# Reading an antibody interface with Hub1

Our starting design was an antibody Fv modelled against the ubiquitin-like modifier Hub1. Its heavy chain (HC) lay along a target helix, while its light chain (LC) covered the neighbouring strands and the amino terminus. Every structure and binding outcome here was a computational prediction, and none came from an assay.

Target: MIEVLCNDRLGKKVRVKCMPDDTVGDFKKLVAAQTGTDPRRIVLKKWHSVFKDNITLADYEIHDGMSLEMYYS

Starting design: VH: QVQLVQSGAEVKKPGSSVKVSCKASGYNFNLQAINWVRQAPGQGLEYLGIIIPILDKTNYNEKFKGRVTITADKSTSTAYMELSSLRSEDTAVYYCARSLISESPEEDGFSVWGQGTMVTVSS VL: DVVMTQSPLSLPVTLGQPASISCRSSQSLLDGFGFSRLYWFQQRPGQSPRRLIYQAGNRYSGVPDRFSGSGSGTDFTLKISRVEAEDVGVYYCMQDKKLPWTFGQGTKLEIK

Predicted starting complex, target first:
């Protein structure tokens, strides 16, 4: 298991336990469960890249301790 | 109040299978993980595997892969662990334990344990 | 697998005296945030395990302050400053850094 940090634009930080072979879509379900939000409204990005739901965390090289930017659509 | 209540003790013959249930109450079952751990008499704790119901996803200790199956029924908030091809060394107390997908490290670990289910394998 | 090694395996202690239990992991338990993914559990006779310590050194809510944890990376210690009769049981360290999660062998604490 790895732990990934999500930062929203309001300064709220969310730590989420997950597996490297989880998809971004799976990860959004975990984030939504912790925040009480709709996973379909969550947009995740790092640098200039928006992460697509069907790609795994490992394929995006998202590692333990990494921080992602989180937006609501 | 958060509780995990397990099915009753079982006596099994070698070569058979056992299925232990773990009914959760007091929290949203779909949003948290259920782990299975066993303890042979007078021995230590041994990890079997995990299910994450919201993802419908499992991970097994390779030592038991091929013999252990973990499932969840979201409608009844119940997790199950099935161990096949039983041997005498599978005699143990089997526990379910909740782990959190929580943001807070102070709520990590096995927050709630079931009461345990004794499985005795004898001929 | 990450091997967790506890010592001693049997620990007789005089009531009111300190106790110390060692746990060593075969790999570093440091996560990407710099915390050790090391837990301590207490199992009283006839009971399910109870959580005591997370991240090597932090007590869970409701755990008496006579329990403390220390260490980082691969070497960890659980201390009880003054052993009470209710502390009798088996103590386990556990790691959740790498699946499968693994436990130490257990340390049986007894009052003499």
């Amino acid at each position: 298991m790895i732990e990934v940090l999500c930062n929203d634009r309001l300064g709220k930080k969310v730590r989420v336990k997950c597996m490297p072979d989880d998809t971004v879509g799976d990860f959004k379900k975990l984030v939504a469960a912790q925040t009480g939000t709709d996973p379909r409204r969550i947009v995740l990005k790092k640098w200039h890249s928006v992460f697509k739901d069907n790609i795994t965390l490992a394929d995006y090289e998202i590692h333990d301790g990494m921080s992602l930017e989180m937006y609501y659509s | 109040q958060v509780q995990l209540v397990q099915s009753g003790a079982e006596v099994k013959k070698p070569g058979s299978s056992v299925k232990v249930s773990c009914k959760a109450s007091g929290y949203n079952f779909n949003l948290q993980a259920i782990n299975w751990v066993r303890q042979a008499p007078g021995q230590g704790l041994e990890y079997l595997g995990i299910i994450i119901p919201i993802l419908d996803k499992t991970n097994y200790n390779e030592k038991f892969k091929g013999r252990v199956t973990i499932t969840a029924d979201k409608s009844t908030s119940t997790a199950y662990m099935e161990l096949s091809s039983l041997r005498s060394e599978d005699t143990a107390v089997y526990y379910c334990a909740r782990s959190l997908i929580s943001e807070s490290p102070e709520e990590d670990g096995f927050s709630v344990w079931g009461q345990g289910t004794m499985v005795t394998v004898s001929s | 697998d990450v091997v967790m090694t506890q010592s001693p395996l049997s620990l007789p202690v005089t009531l009111g005296q300190p106790a110390s239990i060692s746990c060593r992991s075969s790999q570093s338990l440091l996560d990407g945030f710099g915390f050790s993914r090391l837990y301590w559990f207490q199992q009283r006779p006839g009971q399910s395990p109870r959580r005591l310590i997370y991240q090597a050194g932090n007590r869970y809510s409701g755990v008496p302050d006579r329990f403390s944890g220390s260490g980082s990376g691969t070497d960890f210690t659980l201390k009880i400053s003054r052993v009470e009769a209710e502390d009798v049981g088996v103590y386990y360290c556990m790691q959740d850094k790498k699946l499968p999660w693994t436990f130490g062998q257990g340390t049986k604490l007894e009052i003499k």

We number sequentially along each chain and mark binder residues HC or LC. On the helix, HC Leu31, Leu55 and Ile101 supplied nonpolar contacts. On the strands, LC Phe33 rested beside a charged patch, where LC Arg37 paired with target Glu3, and HC Asp108 and LC Asp96 paired with target Lys17. Each trial altered the best design so far, which we call the parent.

## Trial 1

We begin with HC p.Ile52Leu and LC p.Gly32Ser. The isoleucine had grazed target Leu30, and the glycine backbone had hydrogen-bonded to target Asp64. The pair ranked lower than the parent and was dropped. No reliable pose emerged, so although the loop may have preferred glycine's flexibility, neither change could be singled out.

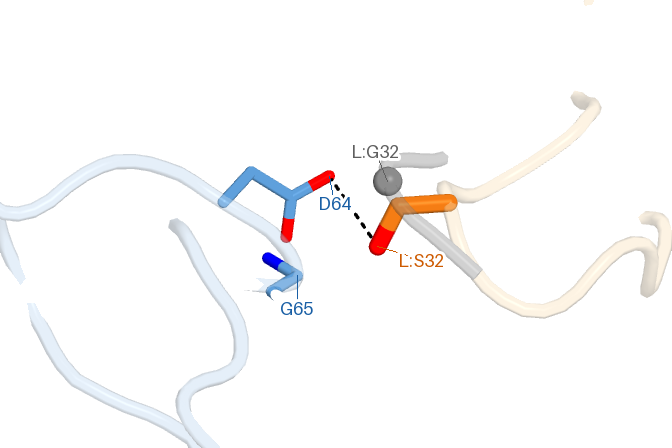
LC p.Gly32Ser near target Asp64 and Gly65, with the old residue gray, the new one orange and target residues blue. These views use one predicted model apiece and draw its polar contacts as dashes; the discussion ignores those that don't recur across predictions.

## Trial 2

Next came HC p.Asp108Trp with LC p.Phe33Tyr. The aspartate had paired with target Lys17 while lying near Glu3, and the phenylalanine had nestled among target Glu3, Leu5, Arg15 and Gly65. Predicted affinity fell sharply, and the parent stayed. The variant could not be placed with confidence. A lost salt bridge, tryptophan's bulk or a poorly accommodated hydroxyl could each have contributed.

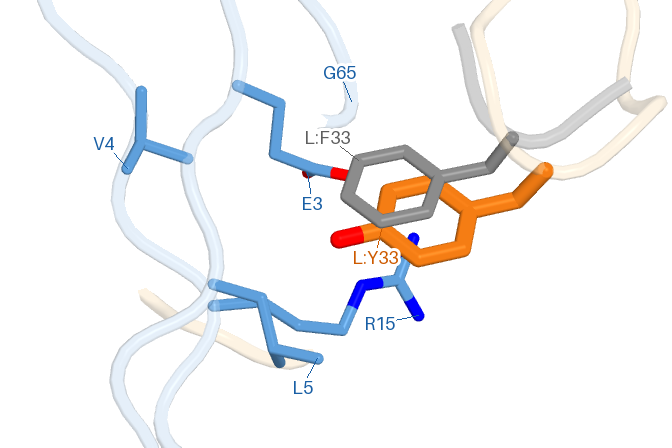
LC p.Phe33Tyr among target Glu3, Leu5, Arg15 and Gly65.

## Trial 3

LC p.Arg37Glu reversed the charge of a residue that had formed a salt bridge with target Glu3, close to the like-charged Lys17. This was predicted to weaken binding and was discarded. Its pose was uncertain, but placing an acid opposite Glu3 plausibly cost more than any relief near Lys17 returned.

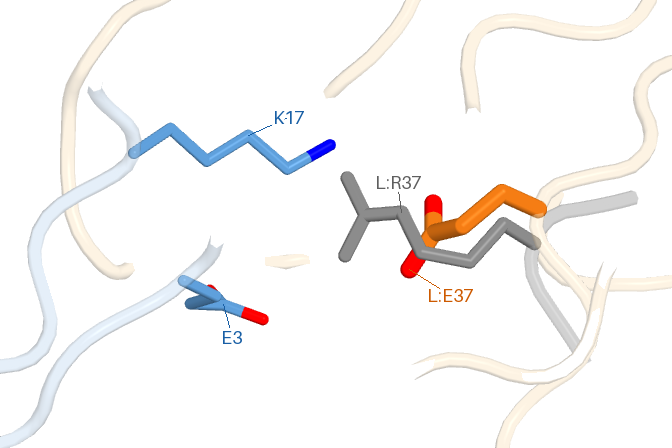
LC p.Arg37Glu beside target Glu3 and Lys17.

## Trial 4

LC p.Phe33Lys replaced the ring that had lain against target Glu3, Leu5, Arg15 and Gly65. The predicted effect was negative, leaving the parent in place. With no dependable structure, we can only infer that a flexible cation suited Leu5 and the positive Arg15 less well than a flat, nonpolar ring.

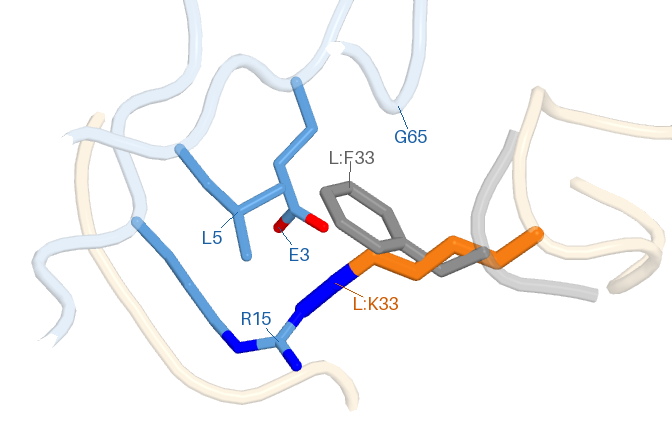
LC p.Phe33Lys with target Glu3, Leu5, Arg15 and Gly65.

## Trial 5

Two neighbours changed together in LC p.Asp31Tyr and LC p.Gly32Asn. The aspartate had sat near the like charge of target Glu3, and the glycine backbone had bonded to target Asp64. The variant ranked about level with the parent, which was retained.

The tyrosine hydrogen-bonded to the backbone of target Met1 and leaned on Glu3 and Asp64. The asparagine kept the existing bond and also reached the backbone of Asp64. Meanwhile, LC Phe33 lost touch with target Leu5, perhaps offsetting those gains.

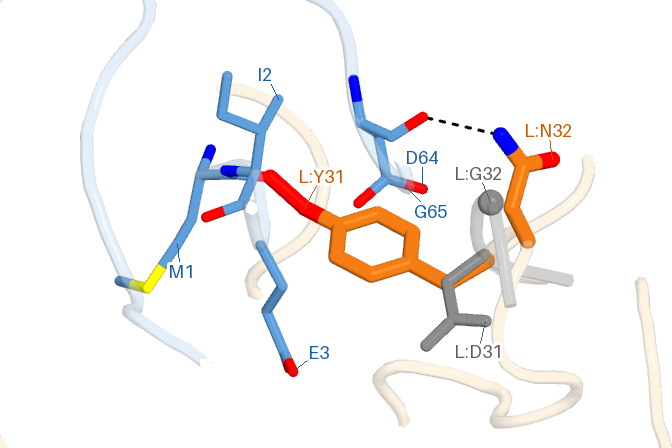
LC p.Asp31Tyr and p.Gly32Asn near target Met1, Glu3 and Asp64.

## Trial 6

HC p.Lys57Ile accompanied HC p.Ile101Asp. The lysine had formed salt bridges with target Asp21 and Asp22 and bonded to the Asp21 backbone, while the isoleucine had rested on target Leu30. This variant was expected to be a much weaker binder and was set aside. It gave no trustworthy pose, but removing a partner for the acids and putting a charge against leucine were both plausible costs.

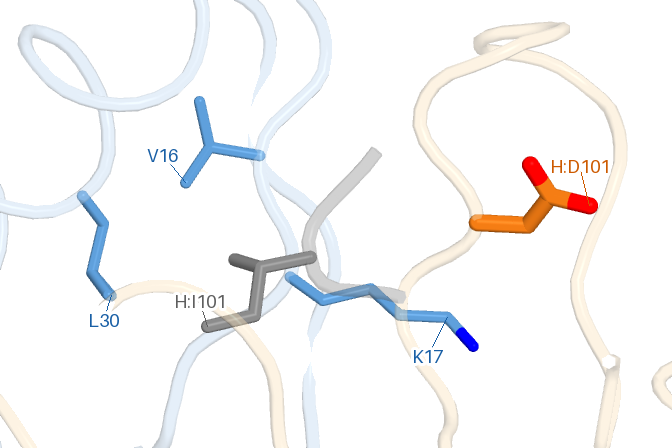
HC p.Ile101Asp laid onto the parent's pose, near target Val16, Lys17 and Leu30.

## Trial 7

HC p.Glu103Tyr altered a residue that had touched target Gln34 and hydrogen-bonded to it through the backbone. Predicted affinity rose greatly, and this became the parent.

The tyrosine lay against target Arg15, and the surrounding loop gained contacts. The backbones of HC Leu100 and Ile101 bonded to target Lys17, HC Ser102 took up Gln34, and HC Asp108 no longer sat close to target Glu3. Aromatic rings pair well with arginine, and this one probably helped seat the loop along the strand.

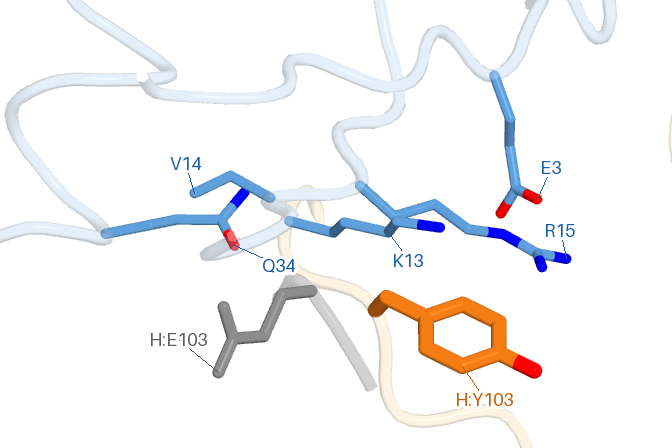
HC p.Glu103Tyr with target Glu3, Arg15 and Gln34.

## Trial 8

On the helix, HC p.Leu55Trp enlarged a side chain that had fitted against target Asp26, Lys29 and Leu30. It ranked far lower and was not kept. Tryptophan retained Asp26 and Leu30 but lost Lys29, and HC Ser102 left target Gln34, although LC Asp96 picked up a salt bridge to target Lys17. The larger ring probably fitted the helix surface poorly.

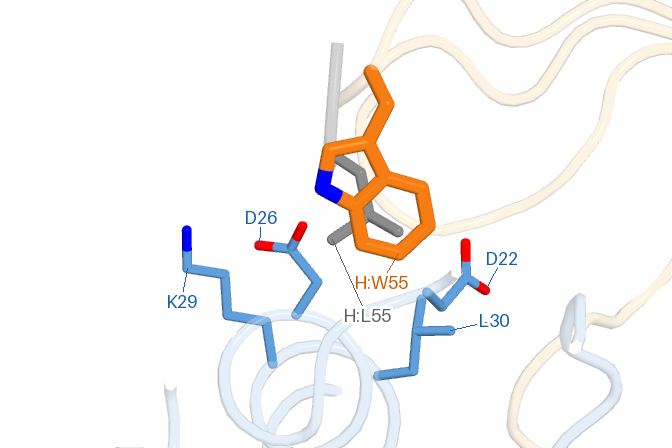
HC p.Leu55Trp against target Asp26, Lys29 and Leu30.

## Trial 9

HC p.Tyr103Asp exchanged the ring on target Arg15 for a short acid. The change was predicted to weaken binding, so tyrosine stayed. Aspartate still touched Arg15, adding a salt bridge and a bond between backbones, but it also approached target Glu3. That repulsion and the loss of the aromatic face may have outweighed the new pairing.

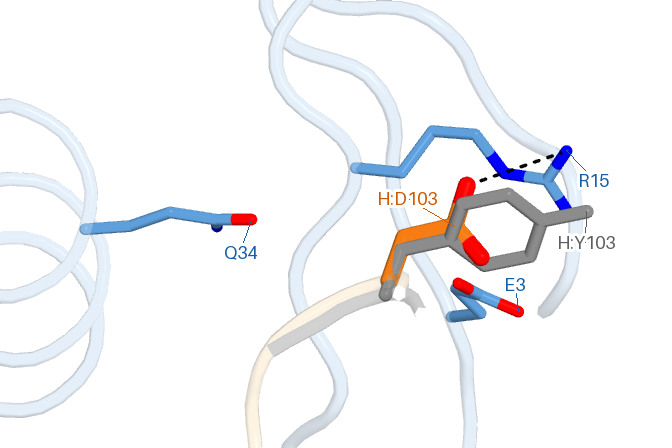
HC p.Tyr103Asp near target Glu3, Arg15 and Gln34.

## Trial 10

Here LC p.Asp31Ser came with LC p.Lys97Arg. The aspartate had been near target Glu3, and the lysine had shared a backbone hydrogen bond with target Met1. The predicted effect was positive, and both changes entered the parent.

Arginine preserved that bond and added a salt bridge to target Asp64, which the serine only brushed. Elsewhere, LC Phe35 met target Glu3, the HC Tyr103 backbone bonded to target Gln34, and HC Asp108 came near Glu3 again. Removing an acid and extending a base probably suited this acidic patch, though their shares could not be separated.

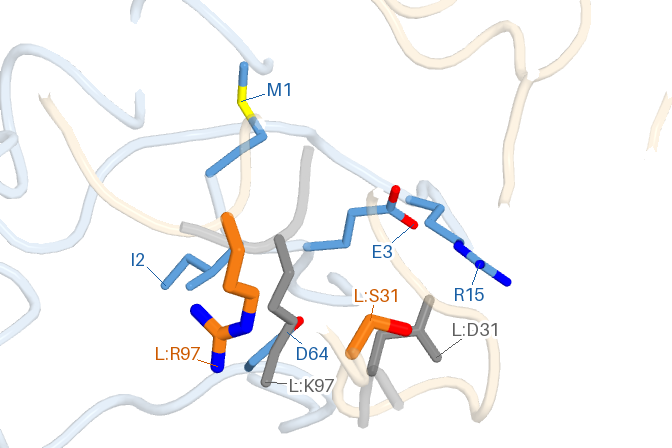
LC p.Lys97Arg and p.Asp31Ser with target Met1, Glu3 and Asp64.

## Trial 11

HC p.Lys57Tyr and LC p.Arg37Phe turned two cations into aromatics. The lysine had paired with target Asp21 and Asp22, and the arginine had paired with target Glu3 while touching Met1. Predicted affinity fell steeply, and the parent stood. No convincing pose was found, but neither ring could have supplied the charge that those acids had paired with.

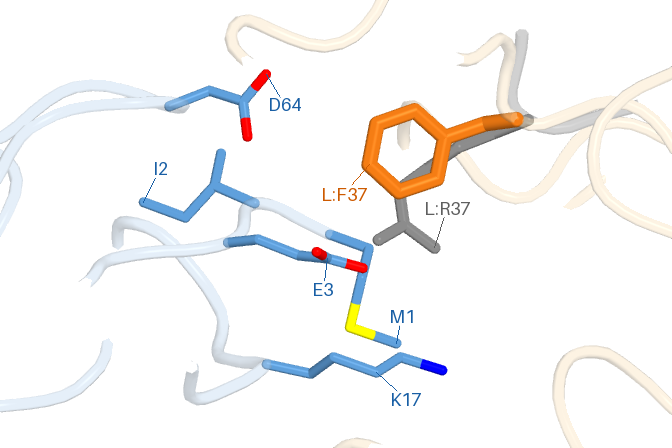
LC p.Arg37Phe near target Met1, Glu3 and Lys17.

## Trial 12

LC p.Ser31Gly was combined with LC p.Arg37Gln. The serine had skimmed target Asp64, while the arginine had engaged target Met1 and Glu3. The combination ranked far lower and was dropped.

Glycine remained marginal at Asp64, and glutamine scarcely reached Met1, with no bridge to Glu3. LC Phe35 also left Glu3, and HC Leu100 lost its bond to target Lys17. New links from HC Lys57 to target Asp21 and Asp26 did not compensate. The missing arginine charge was the likeliest cause, though this trial did not isolate it.

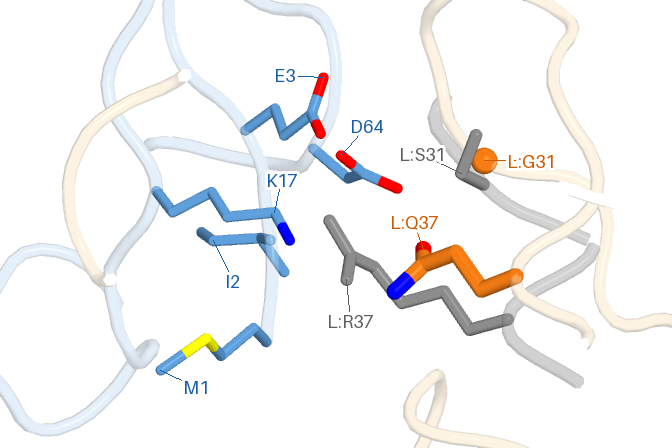
LC p.Arg37Gln and p.Ser31Gly beside target Met1, Glu3 and Asp64.

## Trial 13

LC p.Arg37Leu came with LC p.Asp96Trp. The arginine had contacted target Met1 and Glu3, and the aspartate had bonded to Met1, backbone to backbone. Together they were predicted to weaken binding greatly, and neither was kept.

Leucine made no lasting target contact, while tryptophan lay against target Lys17 and HC Asn59 met target Met19. Again LC Phe35 lost Glu3 and HC Leu100 lost Lys17. Nonpolar contact was apparently a poor substitute for charge in this patch.

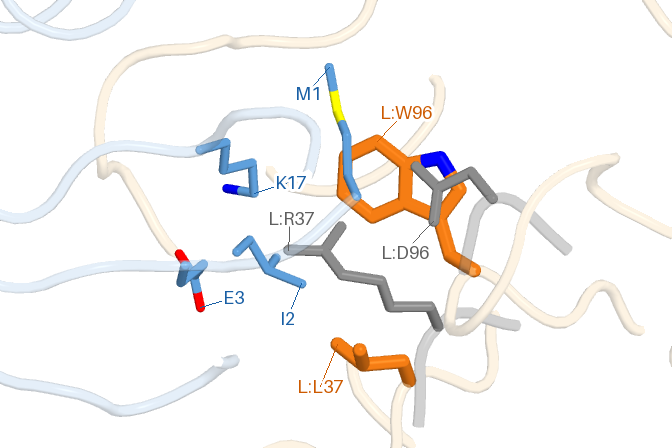
LC p.Arg37Leu and p.Asp96Trp with target Met1, Glu3 and Lys17.

## Trial 14

LC p.Trp101Tyr shrank a ring that had rested on target Met1 and Met19. The variant was expected to be a stronger binder and became the parent.

The tyrosine itself only grazed Met1, so its own contacts did not explain the gain. However, HC Ile52 and Lys57 closed onto Met19, with the lysine also pressing against target Asp22. HC Asp108 left the vicinity of target Glu3, while the backbone bonds from HC Leu100 and Tyr103 disappeared. The smaller ring may have let the heavy chain settle around Met19.

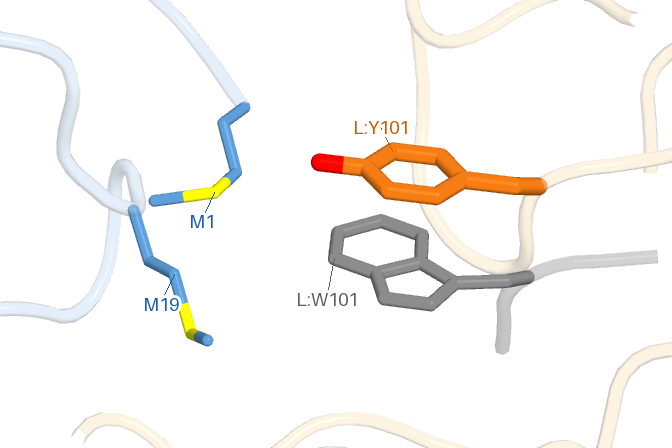
LC p.Trp101Tyr beside target Met1 and Met19.

## Trial 15

HC p.Tyr103His was paired with LC p.Lys98Leu. The tyrosine had lain on target Arg15, and the lysine had hardly reached target Met1. Predicted affinity was essentially unchanged, so the parent remained. Histidine kept the Arg15 contact and hydrogen-bonded to target Glu3, while leucine stayed peripheral. Another ring could apparently do tyrosine's job.

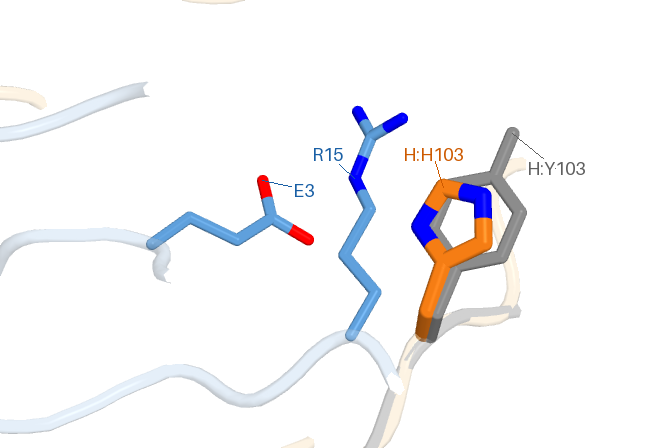
HC p.Tyr103His with target Glu3 and Arg15.

## Trial 16

LC p.Ser31Arg and LC p.Lys98Leu changed residues that had only brushed target Asp64 and Met1, respectively. The variant ranked lower and was not adopted. Both new side chains remained marginal, and HC Ile52 lost target Met19. Since the leucine had also appeared in a neutral pair, suspicion fell on the arginine, but the contacts offered no clear mechanism.

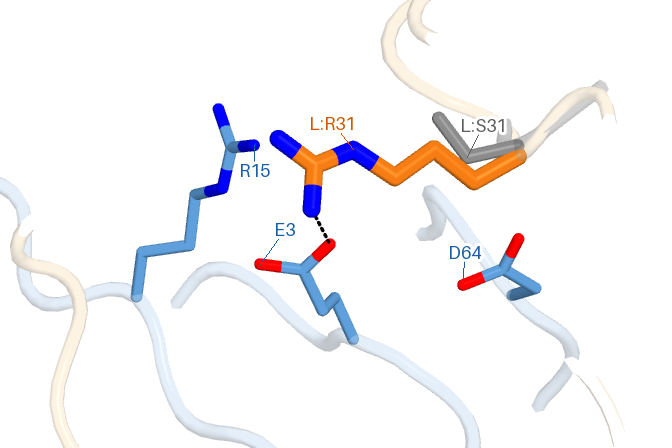
LC p.Ser31Arg near target Glu3, Arg15 and Asp64.

## The resulting design and its lessons

The best design came from trial 14 and carried HC p.Glu103Tyr with LC p.Asp31Ser, p.Lys97Arg and p.Trp101Tyr. It ranked far higher than the start, and its interface was predicted with confidence.

Final design: VH: QVQLVQSGAEVKKPGSSVKVSCKASGYNFNLQAINWVRQAPGQGLEYLGIIIPILDKTNYNEKFKGRVTITADKSTSTAYMELSSLRSEDTAVYYCARSLISYSPEEDGFSVWGQGTMVTVSS VL: DVVMTQSPLSLPVTLGQPASISCRSSQSLLSGFGFSRLYWFQQRPGQSPRRLIYQAGNRYSGVPDRFSGSGSGTDFTLKISRVEAEDVGVYYCMQDRKLPYTFGQGTKLEIK

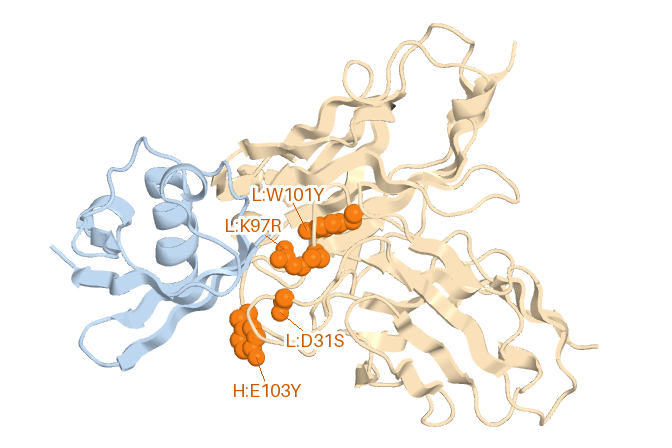
The whole final complex, with the target pale blue, the binder pale orange and side chains that differ from the start as orange spheres.

So what did Hub1 want? The predictions favored aromatic rings at HC 103 and LC 33 against target Arg15, and aliphatic side chains, HC Leu55 and Ile101, against target Leu30. Around these they favored matched charges: LC Arg37 for target Glu3 and, on the less direct evidence of paired changes, HC Lys57 for target Asp21 and Asp22, LC Arg97 for target Asp64, and HC Asp108 and LC Asp96 for target Lys17.

They also leaned toward a small, neutral serine at LC 31. They disfavored acids at HC 103, lysine at LC 33, every variant lacking LC Arg37, and tryptophan at HC 55 or LC 101, where smaller side chains ranked higher.